# Designing a minibinder against an RNA polymerase sigma factor

Target, an RNA polymerase sigma factor: MTEEEFDAFYHASFSRLVHQLYALTGDFSEAQDVVQEAFVRAWDRRAQFFAADAPEAWIRTVAWRLAVSRWRRARRGWDLMRRNHVEQPVAGPDPNHATLVAALRQLPEAQRQAIVLHHLCDMTVDQIAAEANVPSGTVKARLARGRAALAKIIGDREGEGEQHRAHS

Starting binder: GPPTKAERKMQLKAVRKEARQYIANHKKLLAAKAAAGGKDVDVLAELDTNMFFLKLLMAHMGDDPDSKQVKKKFEEVKAAQ

Computed backbone of the complex, before any changes:
């Protein structure tokens, strides 16, 4: 992939990727920052990136890892200087996703990371375990606990709806 | 502590209901994608988001026998994408 092909890919995909991250993070500024940083990292590692079979998926995976790792604890001066004007939608994320997005953000970091890497980014349990330097059984436990927490939130929402109908 | 058997059954029922809503929405989004010739950025973004949550809901169901029909419908919409 040449520099010109990289620029064309950036312009063709940046806005779509920001909206995807925003729908899942609930924070447009964070979504824009993590996608922008993912593109910077792709350029810095361009030999690896140019060899990738699915460059958009590579960017999405990096952006998600950044979002779940709380990387924003230290903002760089470059990020402030490179901040482009991208119109934030008038409304926030689609309300249909709000409960699941909120639930993901409330999970302990390790559980949220395991769920996002495995289910969104299609990483295997073994790959996640190797990256986190933990046994695969630990990753399986994190996934099970995270799924159980999400299921409880969904089940509680259903119970609240039934209480509302009973009182109305 | 872990859910009771009754709590687990109720949670799975709620998860199946949520998954059916996401499957129905996915079919609408696929029709919208086709109508727009595959060029609508917002529709493409919604398809990806909807699929992420479908995958998450499917993973929670695991090998639950009461979820076989929902999983079959999921595979159909996944294949259509």
């Amino acid at each position: 992939m040449t520099e010109e092909e990289f620029d064309a890919f950036y312009h063709a995909s940046f806005s779509r990727l920001v909206h995807q991250l925003y729908a899942l993070t609930g924070d447009f500024s964070e979504a824009q920052d993590v996608v922008q940083e993912a593109f910077v990292r792709a350029w810095d590692r361009r030999a690896q990136f140019f060899a990738a079979d699915a460059p958009e998926a590579w960017i999405r995976t990096v952006a998600w890892r950044l979002a779940v790792s709380r990387w924003r604890r230290a903002r760089r001066g470059w990020d402030l200087m490179r901040r482009n004007h991208v119109e934030q939608p008038v409304a926030g994320p689609d309300p249909n996703h709000a409960t699941l997005v909120a639930a993901l953000r409330q999970l302990p970091e390790a559980q949220r990371q395991a769920i996002v890497l495995h289910h969104l980014c299609d990483m295997t349990v073994d790959q996640i375990a190797a990256e986190a330097n933990v046994p695969s059984g630990t990753v399986k436990a994190r996934l099970a606990r995270g799924r159980a927490a999400l299921a409880k939130i969904i089940g509680d929402r259903e119970g609240e709806g039934e209480q509302h109908r009973a009182h109305s | 502590g872990p859910p009771t058997k009754a709590e687990r059954k109720m949670q799975l029922k709620a998860v199946r209901k949520e998954a059916r809503q996401y499957i129905a929405n996915h079919k609408k989004l696929l029709a919208a994608k086709a109508a727009a010739g595959g060029k609508d950025v917002d529709v493409l973004a919604e398809l990806d988001t909807n699929m992420f949550f479908l995958k998450l809901l499917m993973a929670h169901m695991g090998d639950d026998p009461d979820s076989k029909q929902v999983k079959k419908k999921f595979e159909e919409v996944k294949a259509a994408q």

All structures and binding outcomes here are computed predictions, with no measurements behind them.

## Side chains along both binder helices

Problem: The first reference is the starting binder, where K17 forms a salt bridge with target E158, L56 meets target I115, H119 and L150, and H60 meets target R147 and A151. What do K17Y, L56R and H60Y do?

Solution: Together they are predicted to weaken binding, and no reliable pose emerges. Losing the salt bridge or pushing arginine into a largely nonpolar patch could be responsible.

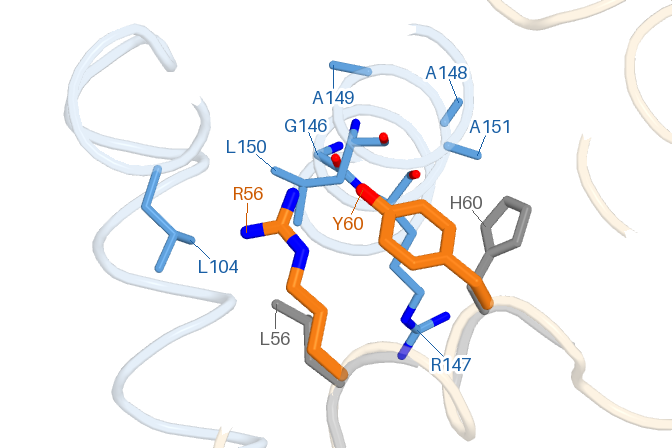
L56R and H60Y overlaid on the reference pose near target R147, L150 and A151, with old side chains gray, new ones orange and target residues blue. Each close-up shows one of several predicted models, with close polar atoms joined by dashes; some don't hold up in repeat predictions, and the text doesn't count them.

Problem: Binder E46 lies near the like-charged target D94, while binder F52 rests against target L104, H119 and L120. How do E46D and F52I fare?

Solution: Predicted binding weakens, and the binder's placement is uncertain. Aspartate keeps the negative charge, and beta-branched isoleucine may suit this helix poorly.

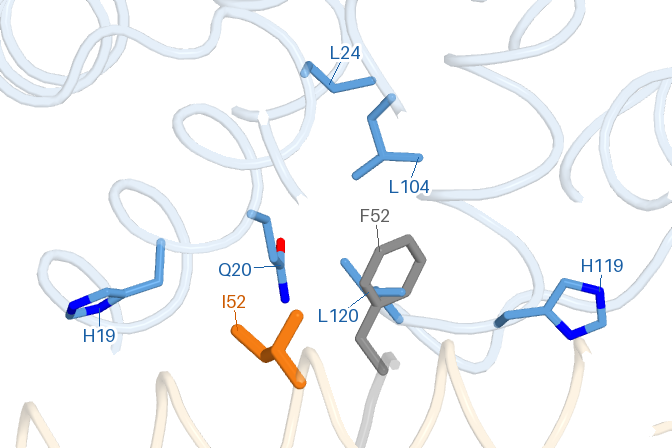
F52I beside target L104, H119 and L120.

Problem: Binder Q11 touches target A151. What follows from Q11K?

Solution: This change is predicted to weaken binding, leaving no dependable pose. The lysine may be repelled by nearby target K152.

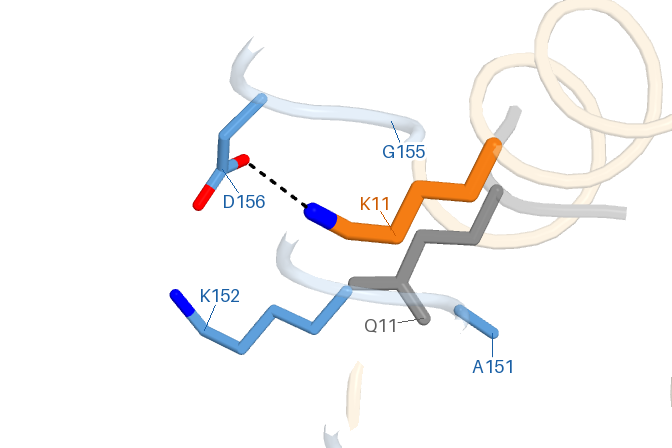
Q11K near target A151 and K152.

Problem: The next step combines V41I, F53Y and L56A. Binder V41 has no steady partner, F53 nestles among target H97, L100, V101 and L104, and L56 meets target I115, H119 and L150. What happens?

Solution: Binding is expected to weaken, with no clear docking arrangement. Shortening L56 plausibly removes nonpolar packing, although no change is tested alone.

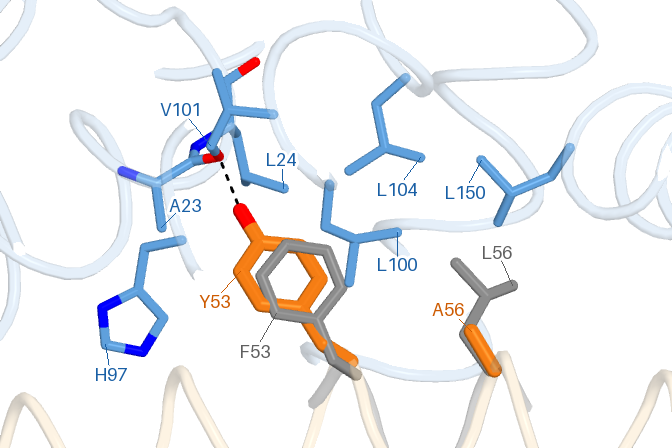
F53Y and L56A with target H97, L100, L104 and L150.

Problem: Given that binder V41 lacks a lasting contact, does V41A matter?

Solution: Predicted binding stays about the same, so the reference keeps valine. The alanine touches target R16 and binder D48 gains a salt bridge with target R60, but the added contacts bring no evident benefit.

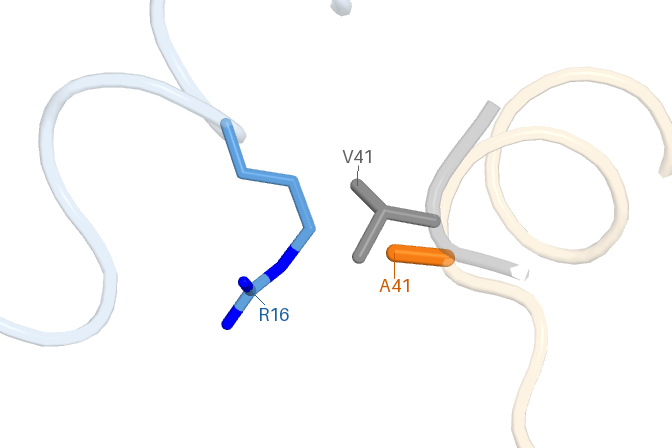
V41A beside target R16.

Problem: What does F53E do where the binder's ring meets target H97, L100, V101 and L104?

Solution: It is predicted to weaken binding, and the pose is unresolved. Burying a charge among mostly nonpolar side chains is probably costly.

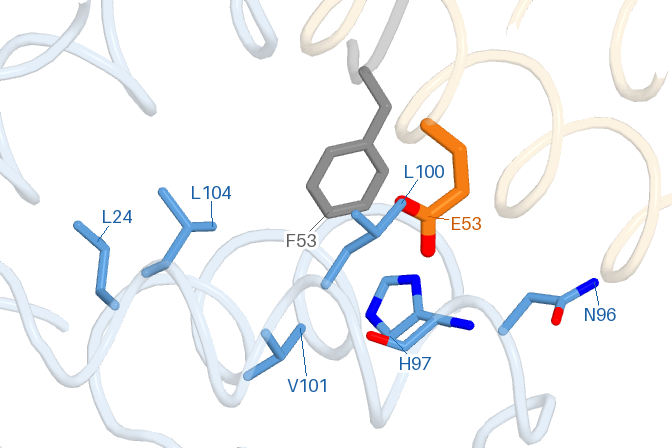
F53E among target H97, L100, V101 and L104.

Problem: Binder A45 only grazes target R16 and H19. What is the effect of A45G?

Solution: Modelled binding weakens, without a trustworthy pose. Such light contacts hardly explain this, but glycine's flexibility may destabilize the binder's second helix.

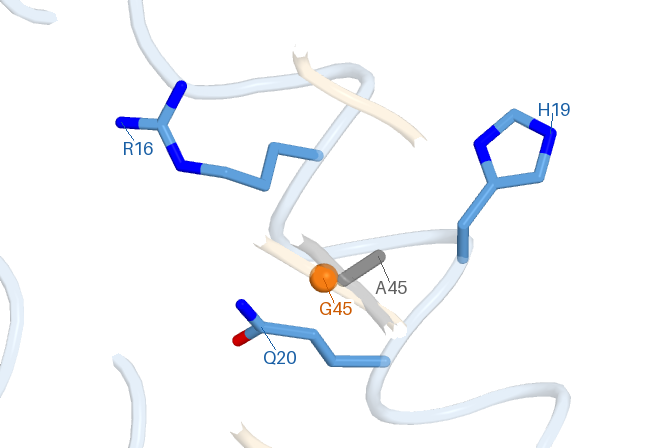
A45G overlaid on the reference pose near target R16 and H19.

## Around target H97 and H119

Problem: Binder Y22 hydrogen-bonds to target H97 and the backbone of target N96, and lies against target H97 and L100. How does Y22L fare?

Solution: It is predicted to strengthen binding greatly and enters the reference. Leucine keeps the contact with target L100, while binder N25 gains hydrogen bonds to target D94 and N96. The smaller side chain may let the first helix settle more favorably.

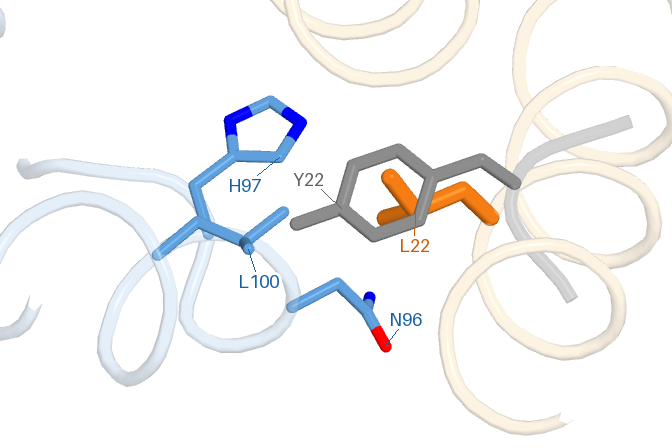
Y22L beside target N96, H97 and L100.

Problem: Binder D42 hydrogen-bonds to target S15, F52 presses against target L104, I115, V116, H119 and L120, and A59 brushes target R147. What do D42N, F52G and A59D do?

Solution: Predicted binding strengthens greatly, and all three changes carry forward. Binder N42 keeps its hydrogen bond and reaches target A91, D59 meets target H119, and G52 makes little contact. Binder F53 gains target L120, while binder L22 loses its packing with target L100. Removing the ring may let the second helix seat better, but no single change can take the credit.

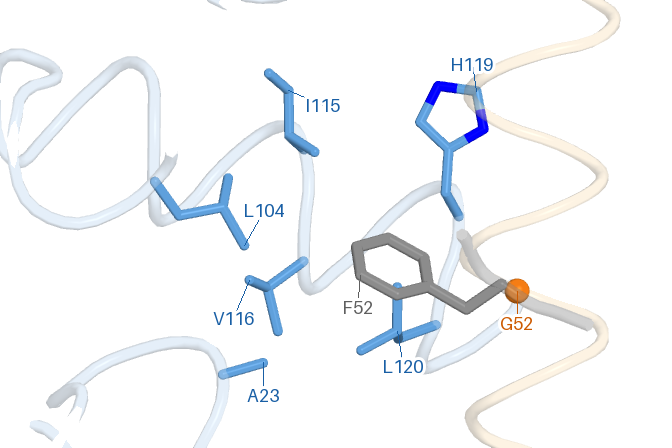
F52G with target L104, I115, H119 and L120.

Problem: Binder L56 now contacts target I115, H119, R147 and L150, and binder D59 touches target H119. What comes of L56S with D59W?

Solution: The pair is predicted to weaken binding sharply, yielding no convincing pose. Serine probably leaves the leucine's site underfilled, and tryptophan may crowd its edge.

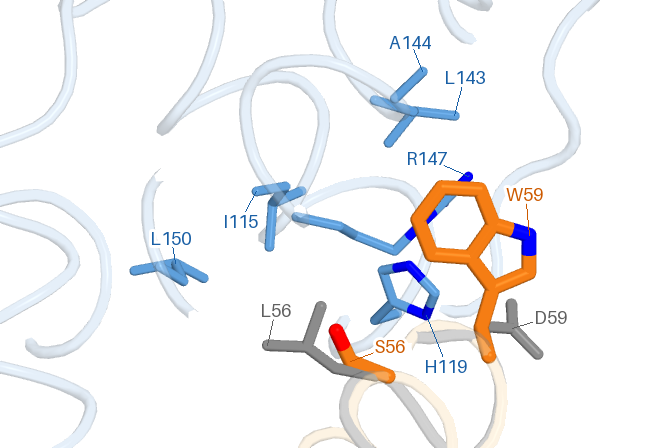
L56S and D59W overlaid on the reference pose near target I115, H119, R147 and L150.

Problem: Binder F53 spans target H97, L100, V101, L104 and L120, next to binder L56 on the target's I115 and L150 patch. What about F53L with L56A?

Solution: Predicted binding is far weaker. Binder L53 retains only target L100 and L104, and A56 only target H119. The pose shifts, and binder N25 loses its hydrogen bonds. A new salt bridge from binder K55 to target D122 apparently cannot replace the lost packing.

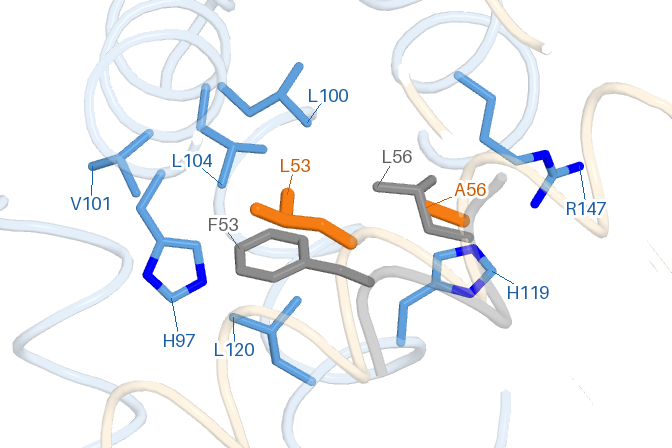
F53L and L56A with target L100, L104 and H119.

## Target E158 and the central patch

Problem: Binder A14 sits against target I154 and E158, and binder K17 pairs with that glutamate. How do A14M and K17M fare?

Solution: They are predicted to weaken binding greatly, and the binder cannot be placed reliably. Methionine cannot form the salt bridge and may be too bulky at position 14.

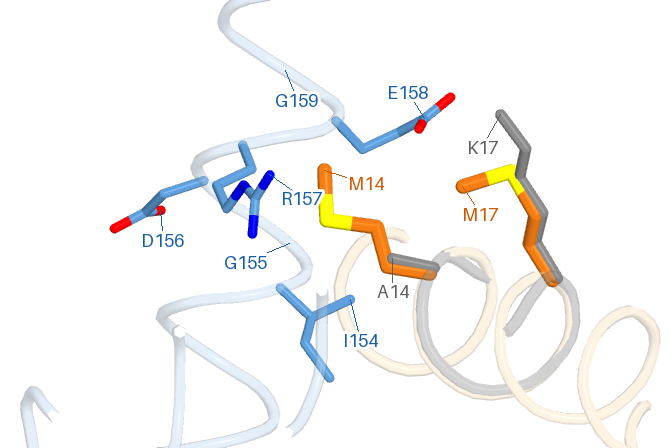
A14M and K17M overlaid on the reference pose near target I154 and E158.

Problem: Binder L22 lightly touches target N96, H97 and L100, while L56 lies among target I115, H119, R147 and L150. What follows from L22S and L56H?

Solution: Expected binding weakens steeply, with no settled pose. Both changes replace leucine with something more polar, and histidine's rigid ring may fit its site badly.

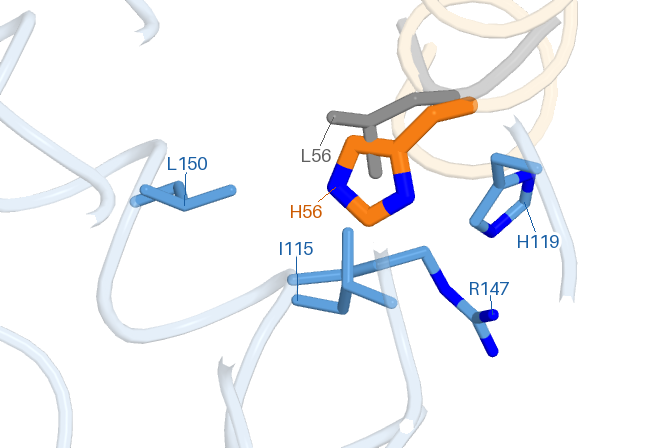
L56H overlaid on the reference pose among target I115, H119, R147 and L150.

## The target's D94 loop and neighboring helices

Problem: Binder N25 hydrogen-bonds to target D94 and N96, D40 sits in a binder loop without a steady partner, and F53 occupies the patch around target L100. What do N25F, D40N and F53Y do?

Solution: Predicted binding is essentially unchanged, and the reference stands. Binder F25 rests on target D94, N40 stays free, and Y53 meets target H97, L100 and L120. Tyrosine seems tolerable here, though opposing effects could cancel.

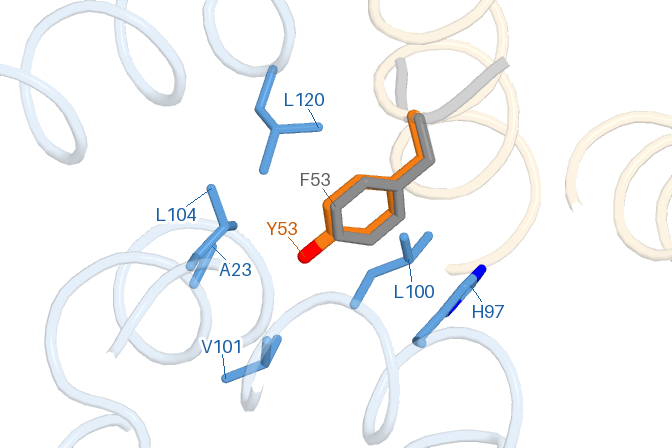
F53Y with target H97, L100 and L120.

Problem: Binder E46 still lies near the negative target D94, and binder H60 touches target A151. What happens with E46K and H60I?

Solution: This step is predicted to strengthen binding and becomes the reference. Binder K46 contacts target H19 and D94, and I60 contacts target R147 and L150. Relief of charge repulsion, added nonpolar packing or both may account for the gain.

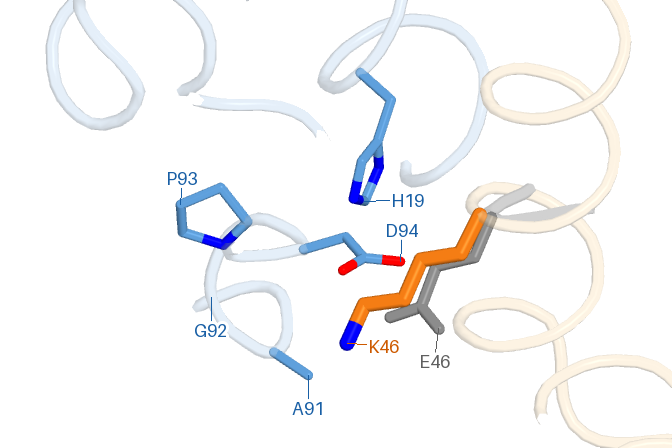
E46K near target H19 and D94.

Problem: The methyl group of binder A14 faces target I154 and E158. How does A14G fare?

Solution: Computed binding holds about level, and the reference keeps alanine. Glycine only skims those residues, while binder M10 gains target E162, suggesting that the methyl is dispensable.

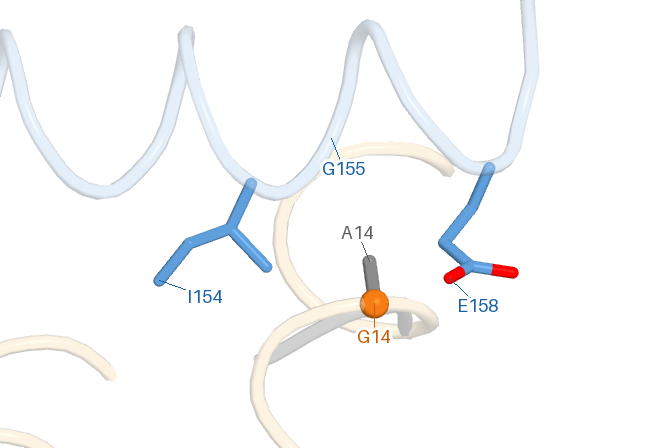
A14G beside target I154 and E158.

Problem: Binder N50 hydrogen-bonds to target H97, F53 fills the adjoining nonpolar patch, and L57 touches target L100. What do N50R, F53D and L57E do?

Solution: They are predicted to weaken binding severely, leaving no credible pose. As with F53E, placing charge against a nonpolar surface is a likely cause.

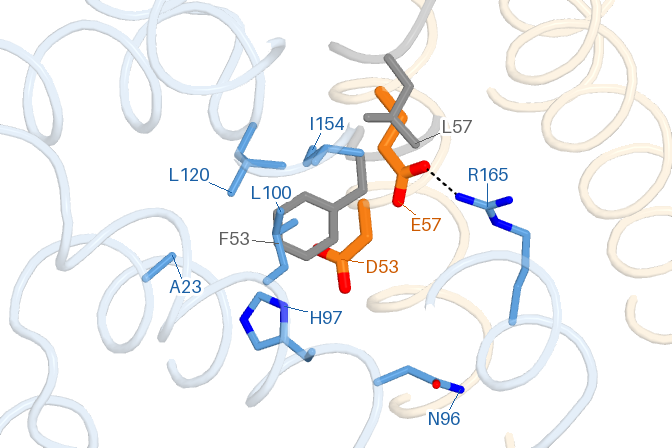
F53D and L57E near target H97, L100 and L120.

## What this target wants from a binder

The best design carries Y22L, D42N, E46K, F52G, A59D and H60I. Its interface is confidently modelled, and it is predicted to bind far more strongly than the start.

Final binder: GPPTKAERKMQLKAVRKEARQLIANHKKLLAAKAAAGGKDVNVLAKLDTNMGFLKLLMDIMGDDPDSKQVKKKFEEVKAAQ

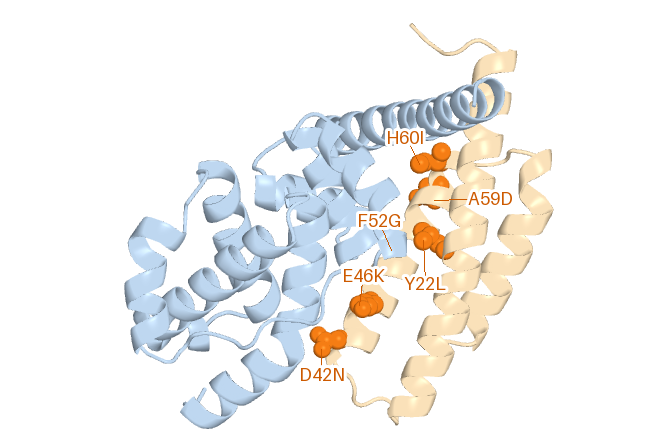
The whole final complex, with the target pale blue, the binder pale orange and side chains that differ from the start as orange spheres.

The predictions favor a nonpolar core on the binder's second helix: an aromatic ring at 53 against target H97, L100, V101, L104 and L120, and leucine at 56 against target I115, H119, R147 and L150. Every replacement of L56 accompanies weaker predicted binding, though always alongside other changes.

Around that core, they favor leucine over tyrosine at binder position 22. Glycine at 52, asparagine at 42 and aspartate at 59 are favored as a group, as are lysine at 46 and isoleucine at 60. The best model also keeps polar links from binder K17 to target E158, binder N25 to target D94 and N96, and binder N50 to target H97.

On the binder, the predictions disfavor acidic residues at 53, small or polar residues at 56, lysine at 11, glycine at 45, and methionines at 14 and 17 together.